# Fitting a Nanobody to the EIIB Domain of a Glucose Transporter

The surface our binder covered was a patch of strands and loops on EIIB, a subunit of the glucose PTS transporter from Lactobacillales. It offered a mixture of hydrophobic side chains, charged groups and exposed backbone, and we approached it with a nanobody of 118 residues.

The target sequence: TEYTDREVQYKKTGGYDAPGILAALGGQENIQAIDNCITRLRLVLADANKVDDDKLKQLGALGVVHLDAQNVQVIIGTKVTTVRNQLEMILG

The starting nanobody: QVQLQESGGGLVQAGGSLRLSCAGSGRLSDNYEVAWFRQAPGKEREFVSSIDLRRGQKVYRDSVKGRFTIARDNAANAVYLQMNSLKPEDTAVYYCAAEDWSERAAYWGQGTQVTVSS

Computed backbone of the complex, before any changes:
Amino acid sequence: TEYTDREVQYKKTGGYDAPGILAALGGQENIQAIDNCITRLRLVLADANKVDDDKLKQLGALGVVHLDAQNVQVIIGTKVTTVRNQLEMILG
Amino acid sequence: QVQLQESGGGLVQAGGSLRLSCAGSGRLSDNYEVAWFRQAPGKEREFVSSIDLRRGQKVYRDSVKGRFTIARDNAANAVYLQMNSLKPEDTAVYYCAAEDWSERAAYWGQGTQVTVSS
Repeated sequence: TEYTDREVQYKKTGGYDAPGILAALGGQENIQAIDNCITRLRLVLADANKVDDDKLKQLGALGVVHLDAQNVQVIIGTKVTTVRNQLEMILG
Repeated sequence: QVQLQESGGGLVQAGGSLRLSCAGSGRLSDNYEVAWFRQAPGKEREFVSSIDLRRGQKVYRDSVKGRFTIARDNAANAVYLQMNSLKPEDTAVYYCAAEDWSERAAYWGQGTQVTVSS
């Protein structure tokens, strides 16, 4: 129960920590394109090897899928549009 | 445009199985992501599983991995969620949702109740 409460708190916090998510994706300079579907961020990156999957999960991601060397999907869940919008605000 | 209809919910004993179906009124093409969410009384809606229909790539929340299977059923123009080894904590209203990546619009079903009794 105590452990479960901490996981829920971390996931809520991670869904709103856009600067932290950008850093875990390899920094703003690593992002070539960002889009989303109903649960997933769809990212085109310069180098998918710069992604820190474990940090993304700590920040609230429900999963990370490496499709190839440039294409990564990050499962956010119901808050994906909010997270995408916050990331877009930073990326300008 | 697609309308989604969930079916297959109901009451089941712990350890039992149910198969939920999310059927589309229009074609669920390869461009769709289809996902299952659930919401228990007093809790936030949470992600359960999703499938990318182009690549067949599936993701599960950790607590259901190994017990639930999401898959596409082309003949029925549907995505199903096979739920095995059900536990009381799986009790919730289950919703399916779909989005065609090119349309940028999500479609949601109305939900189907799953109740797992001990």

I'll number residues sequentially along each chain, without an antibody numbering scheme. Every structure and binding outcome here was estimated by computation, and none was measured.

On the target, a loop carrying Cys37, Ile38 and Thr39 ran between Asn36 and Arg40, with Asp35 and Arg42 on the flanking strands. Leu62, Val65, Leu67 and Ile75 supplied further hydrophobic surface. In the starting model, the nanobody's CDR1 and CDR3 met the loop, CDR2 reached Arg40 and the hydrophobic residues beyond, and framework phenylalanines lay against Thr39.

In each round, a script mutated the best design so far, which I'll call the template. Mutations always refer to the binder.

## 1. E33Y, A98V and A106V

The model's output for E33Y, A98V and A106V was impaired binding, so the starting design remained the template. The binder's Glu33, in CDR1, had lain along the target from Cys37 to Arg40. It had hydrogen-bonded to Thr39 and the loop backbone, and formed a salt bridge with Arg40. The CDR3 alanines had only grazed the target's Ile38.

The variant could not be placed reliably. Losing the glutamate's charge was a plausible cause, but we could not separate that from the bulk of the valines.

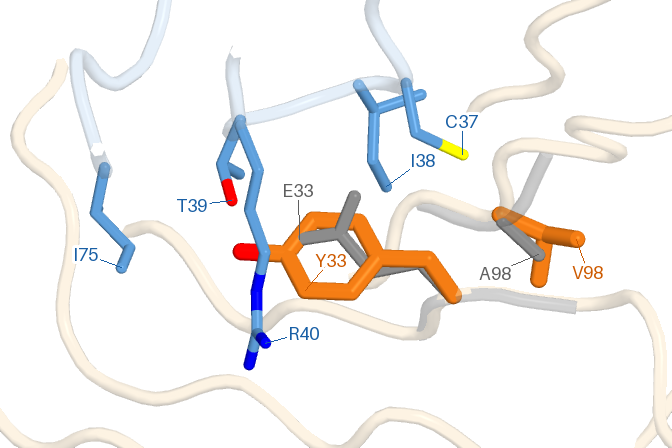
E33Y and A98V are laid onto the template's pose near target Cys37 to Arg40 and Ile75, with old side chains in gray, new ones in orange and target residues in blue. Here and below, any dashes link polar atoms that lie close in one sampled model; some don't hold up in repeat predictions, and the text doesn't count them.

## 2. V34W

The CDR1 mutation V34W was predicted to weaken binding, and we kept the template. The binder's Val34 had made only glancing contact with the target's Ile38, yet with tryptophan there, no dependable pose emerged. This position usually points into a nanobody's core, so the large ring may have disturbed the support for neighbouring Glu33.

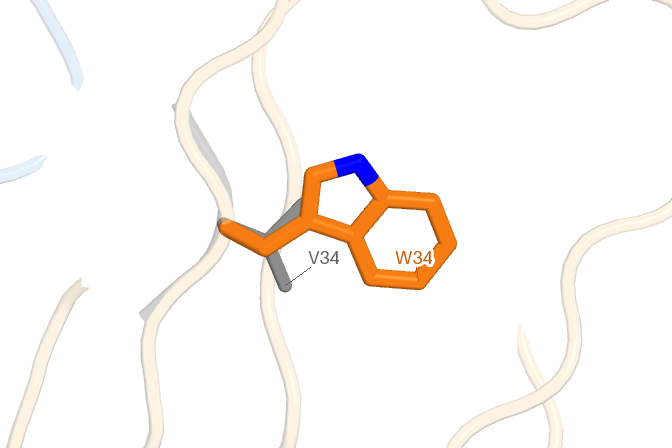
V34W is shown close up, with no target residue near enough to be drawn.

## 3. R104M

The R104M variant probably bound less strongly, according to the model, and it was dropped. The binder's Arg104, in CDR3, had been in a mixed environment, forming a salt bridge with the target's Asp35 while sitting near the like charge of the target's Arg84. Methionine removed the attraction and the repulsion together, and the complex no longer had a trustworthy arrangement.

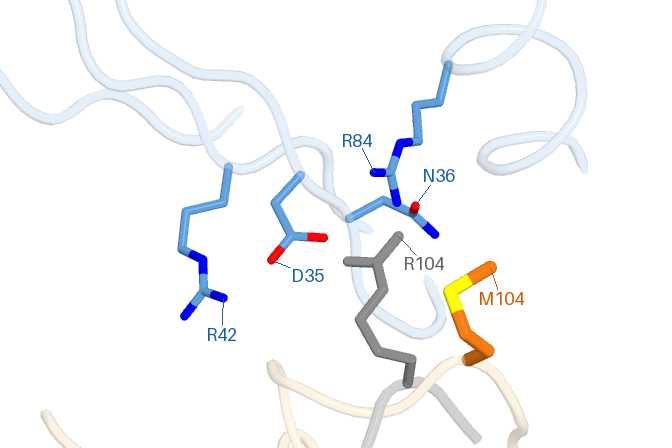
R104M is shown with target Asp35, Asn36, Arg42 and Arg84.

## 4. R104H

R104H strengthened predicted binding, and this variant became the template. His104 made no steady contact with the target. Elsewhere, the binder's Ser50 gained a backbone hydrogen bond with the target's Arg40, and the binder's Trp101 came to rest against that same arginine.

So the salt bridge to Asp35 was dispensable. But methionine had also removed the positive charge, so relief from repulsion could not be the whole story. Perhaps histidine better suited the shape or solvent exposure of CDR3.

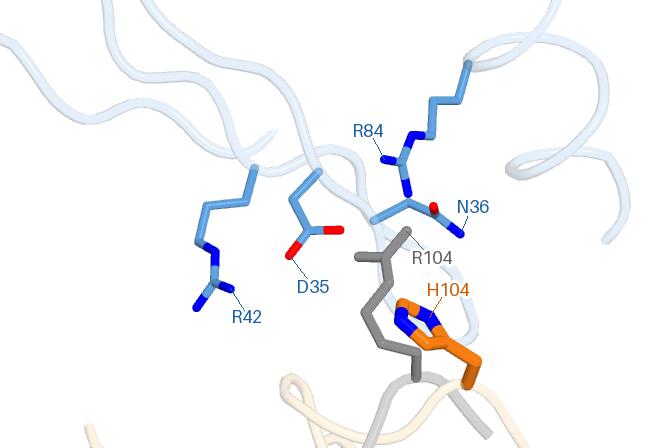
R104H is shown with target Asp35, Asn36, Arg42 and Arg84.

## 5. Q57T, A97T and E99Q

Seemingly, the Q57T, A97T and E99Q variant had lower predicted affinity than the template, which stayed in place. In CDR2, Gln57 had made a backbone hydrogen bond with the target's Arg40 and leaned on Val65, whereas the shorter threonine just brushed Arg40 and Ile75. In CDR3, Thr97 kept alanine's contact with the target's Ile38. Gln99 still touched Cys37 and Ile38 but lacked glutamate's hydrogen bond to the Ile38 backbone.

The pose also shifted. The binder's Ala35, Phe47 and Asp52 picked up contacts, but its Glu33 lost the salt bridge to Arg40 and its Phe37 left Thr39. The new packing apparently did not repay the lost polar bonds, though no single mutation could be blamed.

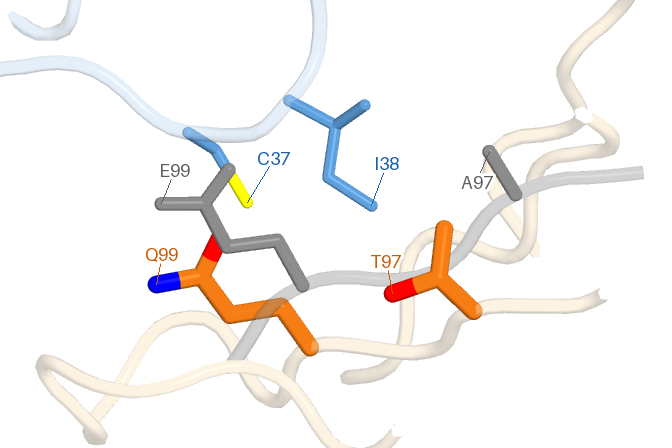
E99Q and A97T are shown with target Cys37 and Ile38.

## 6. D52Y

For D52Y, the model returned severely impaired binding, and the template stood. The binder's Asp52, in CDR2, had hydrogen-bonded to the target's Gln73. With tyrosine, the nanobody found no convincing position. A small carboxylate makes a good partner for a glutamine amide, and a long aromatic side chain probably could neither reproduce that bond nor fit the same space.

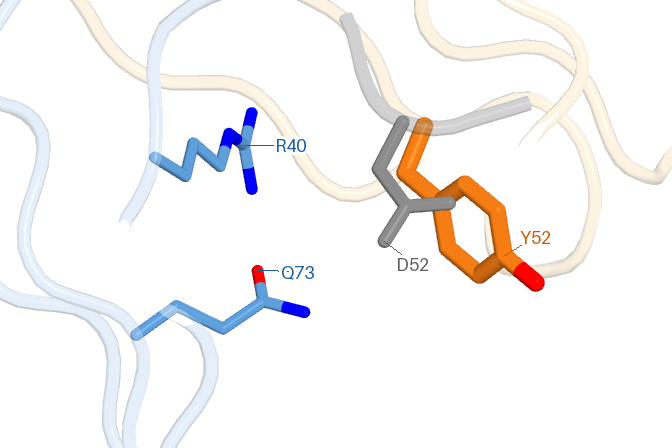
D52Y is shown with target Arg40 and Gln73.

## 7. E33D

The CDR1 mutation E33D was predicted to weaken binding sharply, and it was discarded. No reliable pose survived, even though aspartate kept the negative charge and was shorter by just one methylene. Glutamate had engaged the target's loop backbone, Thr39 and Arg40 all at once. I would infer that this network depended on reach as well as charge.

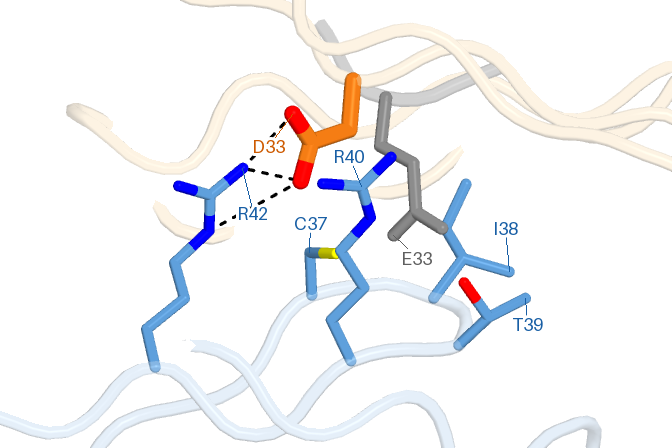
E33D is shown with target Cys37, Ile38, Thr39, Arg40 and Arg42.

## 8. D100W

The D100W variant probably bound less strongly in the model, so we retained Asp100. At this CDR3 position, aspartate and tryptophan alike only skimmed the target's Cys37. The larger side chain bought no new interface, and the contacts did not explain the decline.

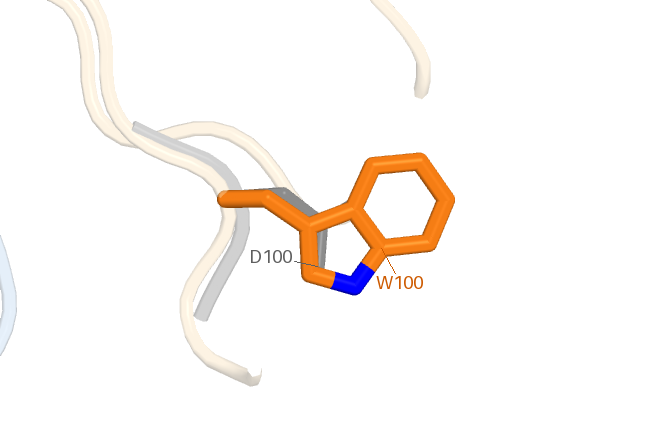
D100W is shown close up, with no target residue within drawing range.

## 9. S50T, R55H and E99L

S50T, R55H and E99L together greatly weakened predicted binding, leaving the template unchanged. The binder's Ser50 had hydrogen-bonded to the target's Arg40, its Arg55 had rested on Leu67, and its Glu99 had bonded to the Ile38 backbone. The variant had no credible placement. Leucine's side chain cannot form a hydrogen bond, and threonine's extra methyl might have crowded Arg40, but the individual effects were unresolved.

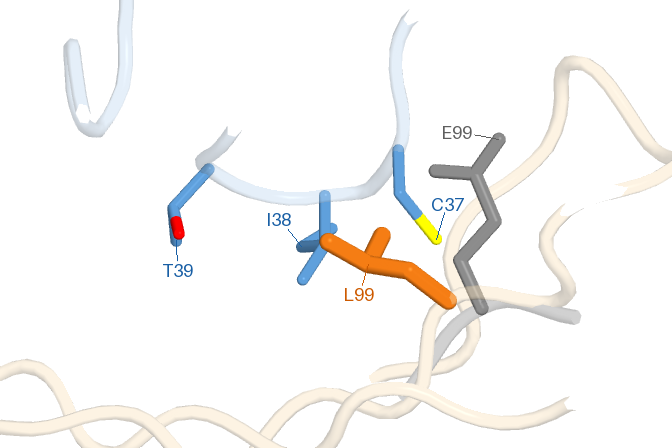
E99L is laid onto the template's pose beside target Cys37, Ile38 and Thr39.

## 10. K58A

The K58A variant's computed affinity appeared higher than the template's, and we carried it forward, together with His104. This CDR2 residue made only marginal contact with the target's Arg40, both before and after. Removing a positive charge near an arginine may have helped, but the contacts themselves offered no explanation.

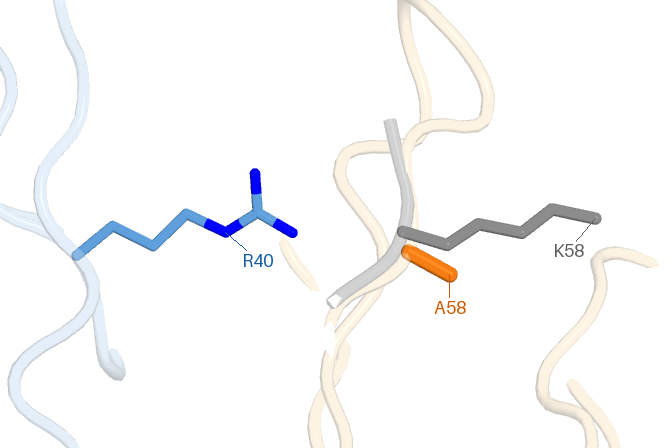
K58A is shown with target Arg40.

## 11. E99D

The prediction for E99D was impaired binding, so glutamate stayed. The binder's Glu99 had lain against the target's Cys37 and Ile38 and hydrogen-bonded to the Ile38 backbone. Aspartate kept only the contact with Cys37. As at binder position 33, the shorter acid seemed unable to reach far enough, and here we could see which interactions went missing.

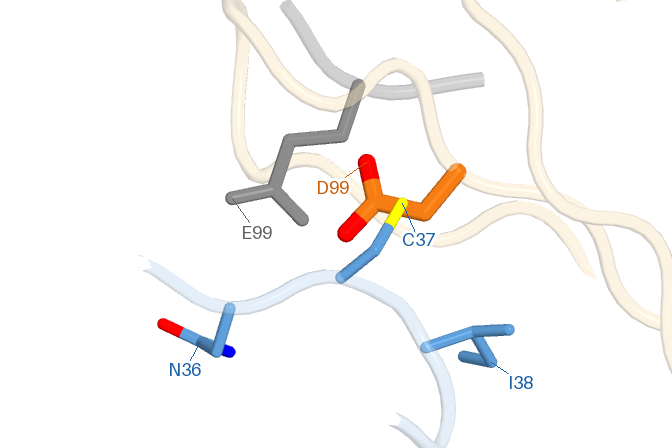
E99D is shown with target Asn36, Cys37 and Ile38.

## 12. E33I, E99R and D100Y

The CDR1 and CDR3 mutations E33I, E99R and D100Y were expected to weaken binding drastically, and none was kept. The model could not settle on a complex. Both glutamates that had gripped the target's loop were gone, one made hydrophobic and the other positive, while Asp100 had been only at the fringe of the target's Cys37. Losing those backbone partners was the likeliest cause, although the combination could not establish it.

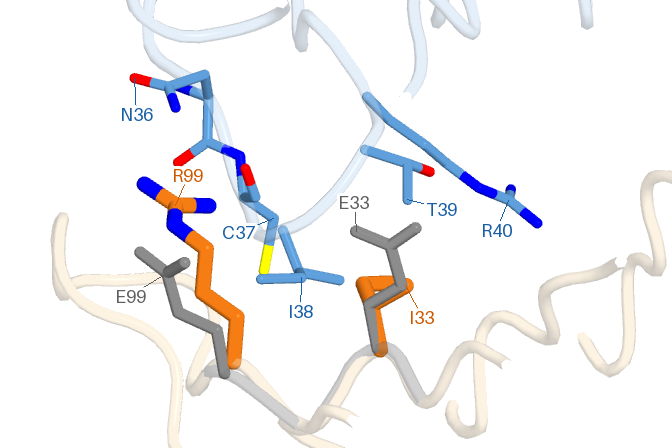
E33I and E99R are laid onto the template's pose along target Asn36 to Arg40.

## 13. S50A, I51W and A106T

The S50A, I51W and A106T variant probably bound far less strongly, by the model's estimate, and the template held. Its position on the target was uncertain. Alanine removed the hydroxyl of the binder's Ser50, which had bonded with the target's Arg40. The binder's Ile51 and Ala106 had only lightly touched Arg40 and Ile38, respectively. Either the missing hydroxyl or the added bulk could have been responsible.

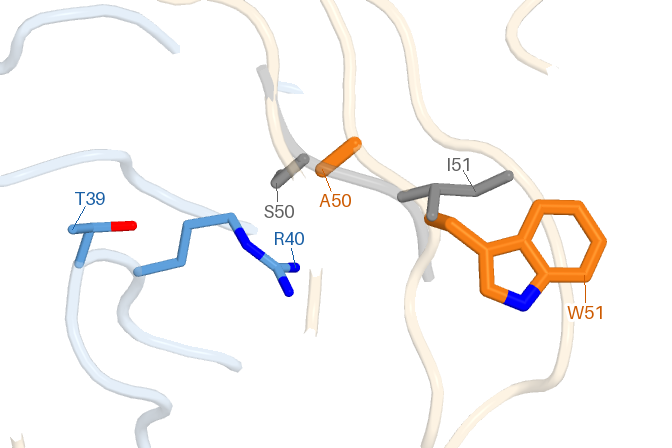
S50A and I51W are shown with target Thr39 and Arg40.

## 14. E99I

E99I weakened predicted binding by a wide margin and was set aside. The variant gave no dependable pose. Isoleucine might look like a natural partner for the target's Cys37 and Ile38, but the binder's glutamate had also satisfied the backbone there. Covering a polar backbone group with a branched hydrocarbon would probably cost more than the packing returned.

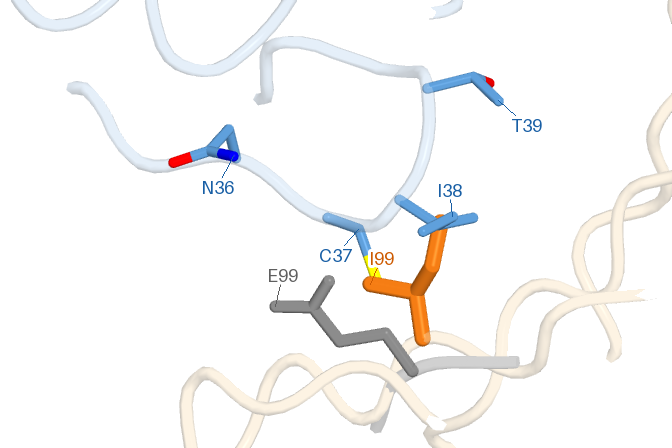
E99I is laid onto the template's pose near target Asn36, Cys37, Ile38 and Thr39.

## 15. V59R

The modelled affinity of the V59R variant seemed far lower than the template's, so valine remained. The binder's Val59, in CDR2, had nestled against the target's Ile75, a compact hydrophobic pairing. With arginine, the pose became unreliable. A long, charged side chain presumably suited this nonpolar spot poorly, especially with the target's Arg40 nearby.

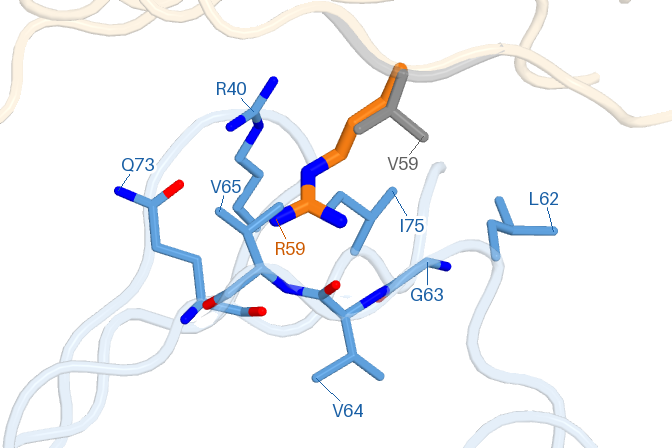
V59R is laid onto the template's pose near target Arg40, Leu62, Val65, Gln73 and Ile75.

## 16. W101E

The model's output for W101E was impaired binding, and we kept the tryptophan. This CDR3 ring had spread across the target's Asn36, Cys37, Arg40 and Arg42. Glutamate touched only Arg42, with which it formed a salt bridge, and the binder's Gln57 lost its hydrogen bond to Arg40. An exposed charge pair was apparently worth less than broad aromatic coverage.

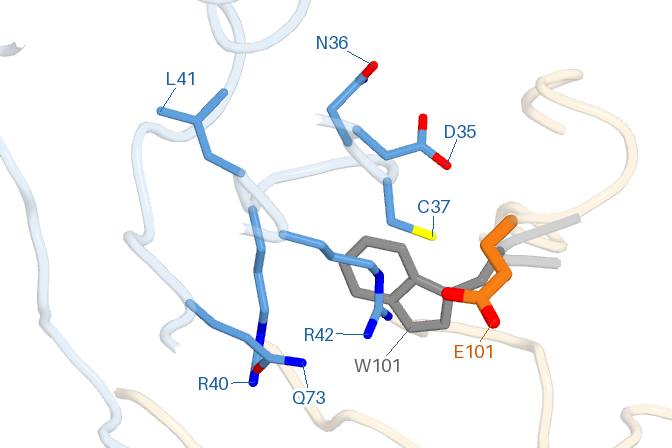
W101E is shown with target Asp35, Asn36, Cys37, Arg40 and Arg42.

## 17. E33F, D52M and E99Q

The mutations E33F, D52M and E99Q, spanning all three CDRs, were predicted to weaken binding substantially, and the template was retained. No convincing complex formed in the model. The binder had lost the carboxylates that engaged the target's loop, Arg40 and Gln73. That agreed with earlier single mutations at each position, without telling us which mattered most here.

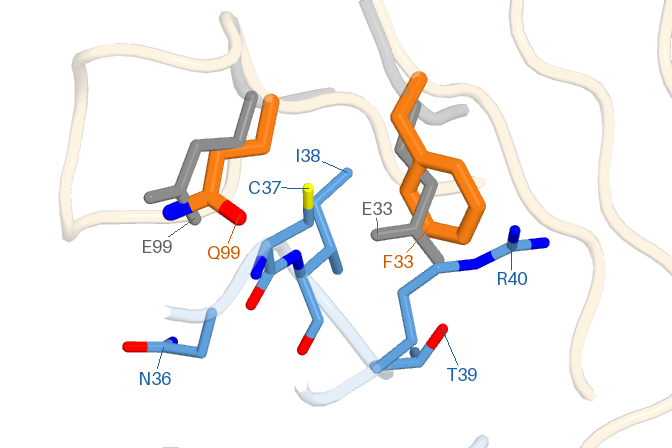
E33F and E99Q are shown with target Asn36 to Arg40.

## 18. R55Y, G56D and A105L

The R55Y, G56D and A105L variant probably bound more strongly, according to the model, and it became the template. In CDR2, Tyr55 lay against the target's Leu67, as arginine had. Binder positions 56 and 105 made no steady target contact before or after. An aromatic ring may be a better partner for leucine, but the other mutations could have influenced loop shape or overall charge, so the credit belonged to the set.

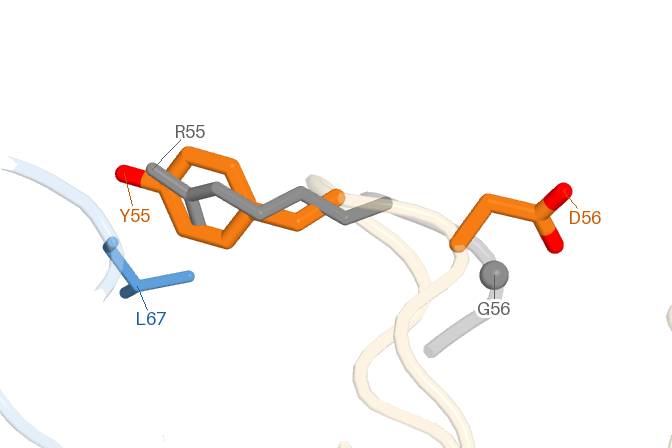
R55Y and G56D are shown with target Leu67.

## 19. S50N

S50N weakened predicted binding, so serine stayed. The binder's Asn50 still hydrogen-bonded to the target's Arg40 and added a bond to Thr39. However, serine's backbone hydrogen bond with Arg40 disappeared, as did the salt bridge between the binder's Glu33 and that arginine. The larger amide seemed to make its new bond at the expense of the surrounding network.

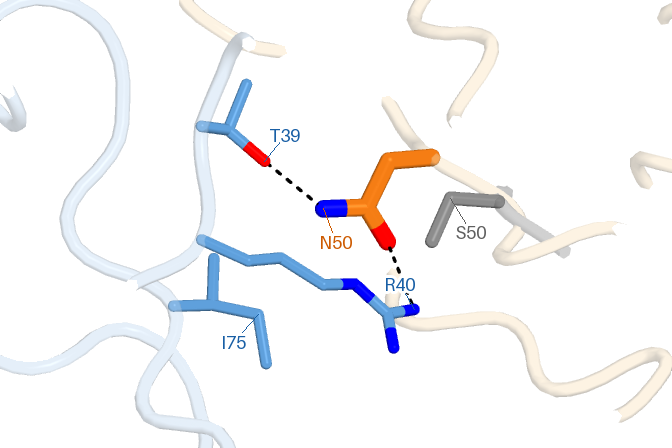
S50N is shown with target Thr39, Arg40 and Ile75.

## The final design and what the target wanted

The best design came from round 18 and carried R55Y, G56D, K58A, R104H and A105L. Its predicted binding was far better than that of the starting nanobody, although confidence in the modelled interface was only moderate.

The final sequence: QVQLQESGGGLVQAGGSLRLSCAGSGRLSDNYEVAWFRQAPGKEREFVSSIDLRYDQAVYRDSVKGRFTIARDNAANAVYLQMNSLKPEDTAVYYCAAEDWSEHLAYWGQGTQVTVSS

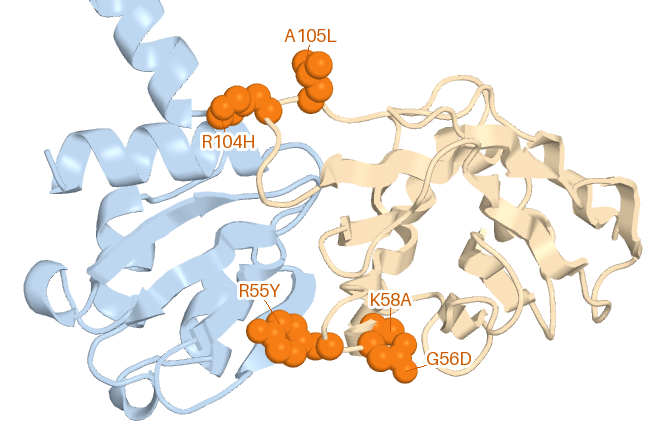
The whole final complex shows the target in pale blue and the binder in pale orange, with side chains that differ from the start as orange spheres.

So what did the predictions favor? Above all, they favored glutamates at binder positions 33 and 99, long enough to reach the backbone of the target's Cys37 to Thr39 loop, with Glu33 also pairing with Arg40. They favored small polar residues in CDR2, namely Ser50 for the target's Arg40 and Asp52 for its Gln73. The binder's Gln57 also bonded with Arg40, though it was never changed alone.

Around that polar centre, they favored a broad aromatic at binder position 101, covering the target's Cys37 and nearby arginines, and a compact hydrophobe at 59 against Ile75. The binder's Phe37, Phe47 and Trp108, all untested, added framework packing around the target's Ile38, Thr39, Leu62, Ile75 and Thr78. At the edges, the preferred design had His104, Ala58 and, as part of a set, Tyr55. Each replaced a positive residue, although methionine at 104 showed that removing charge was not sufficient.

The predictions argued against shortening the glutamates or making them hydrophobic, adding bulk at binder positions 34, 50, 52 or 100, and putting arginine against the target's Ile75. They also argued against any new salt bridge or hydrogen bond that came at the cost of the existing grip on the target's loop and Arg40.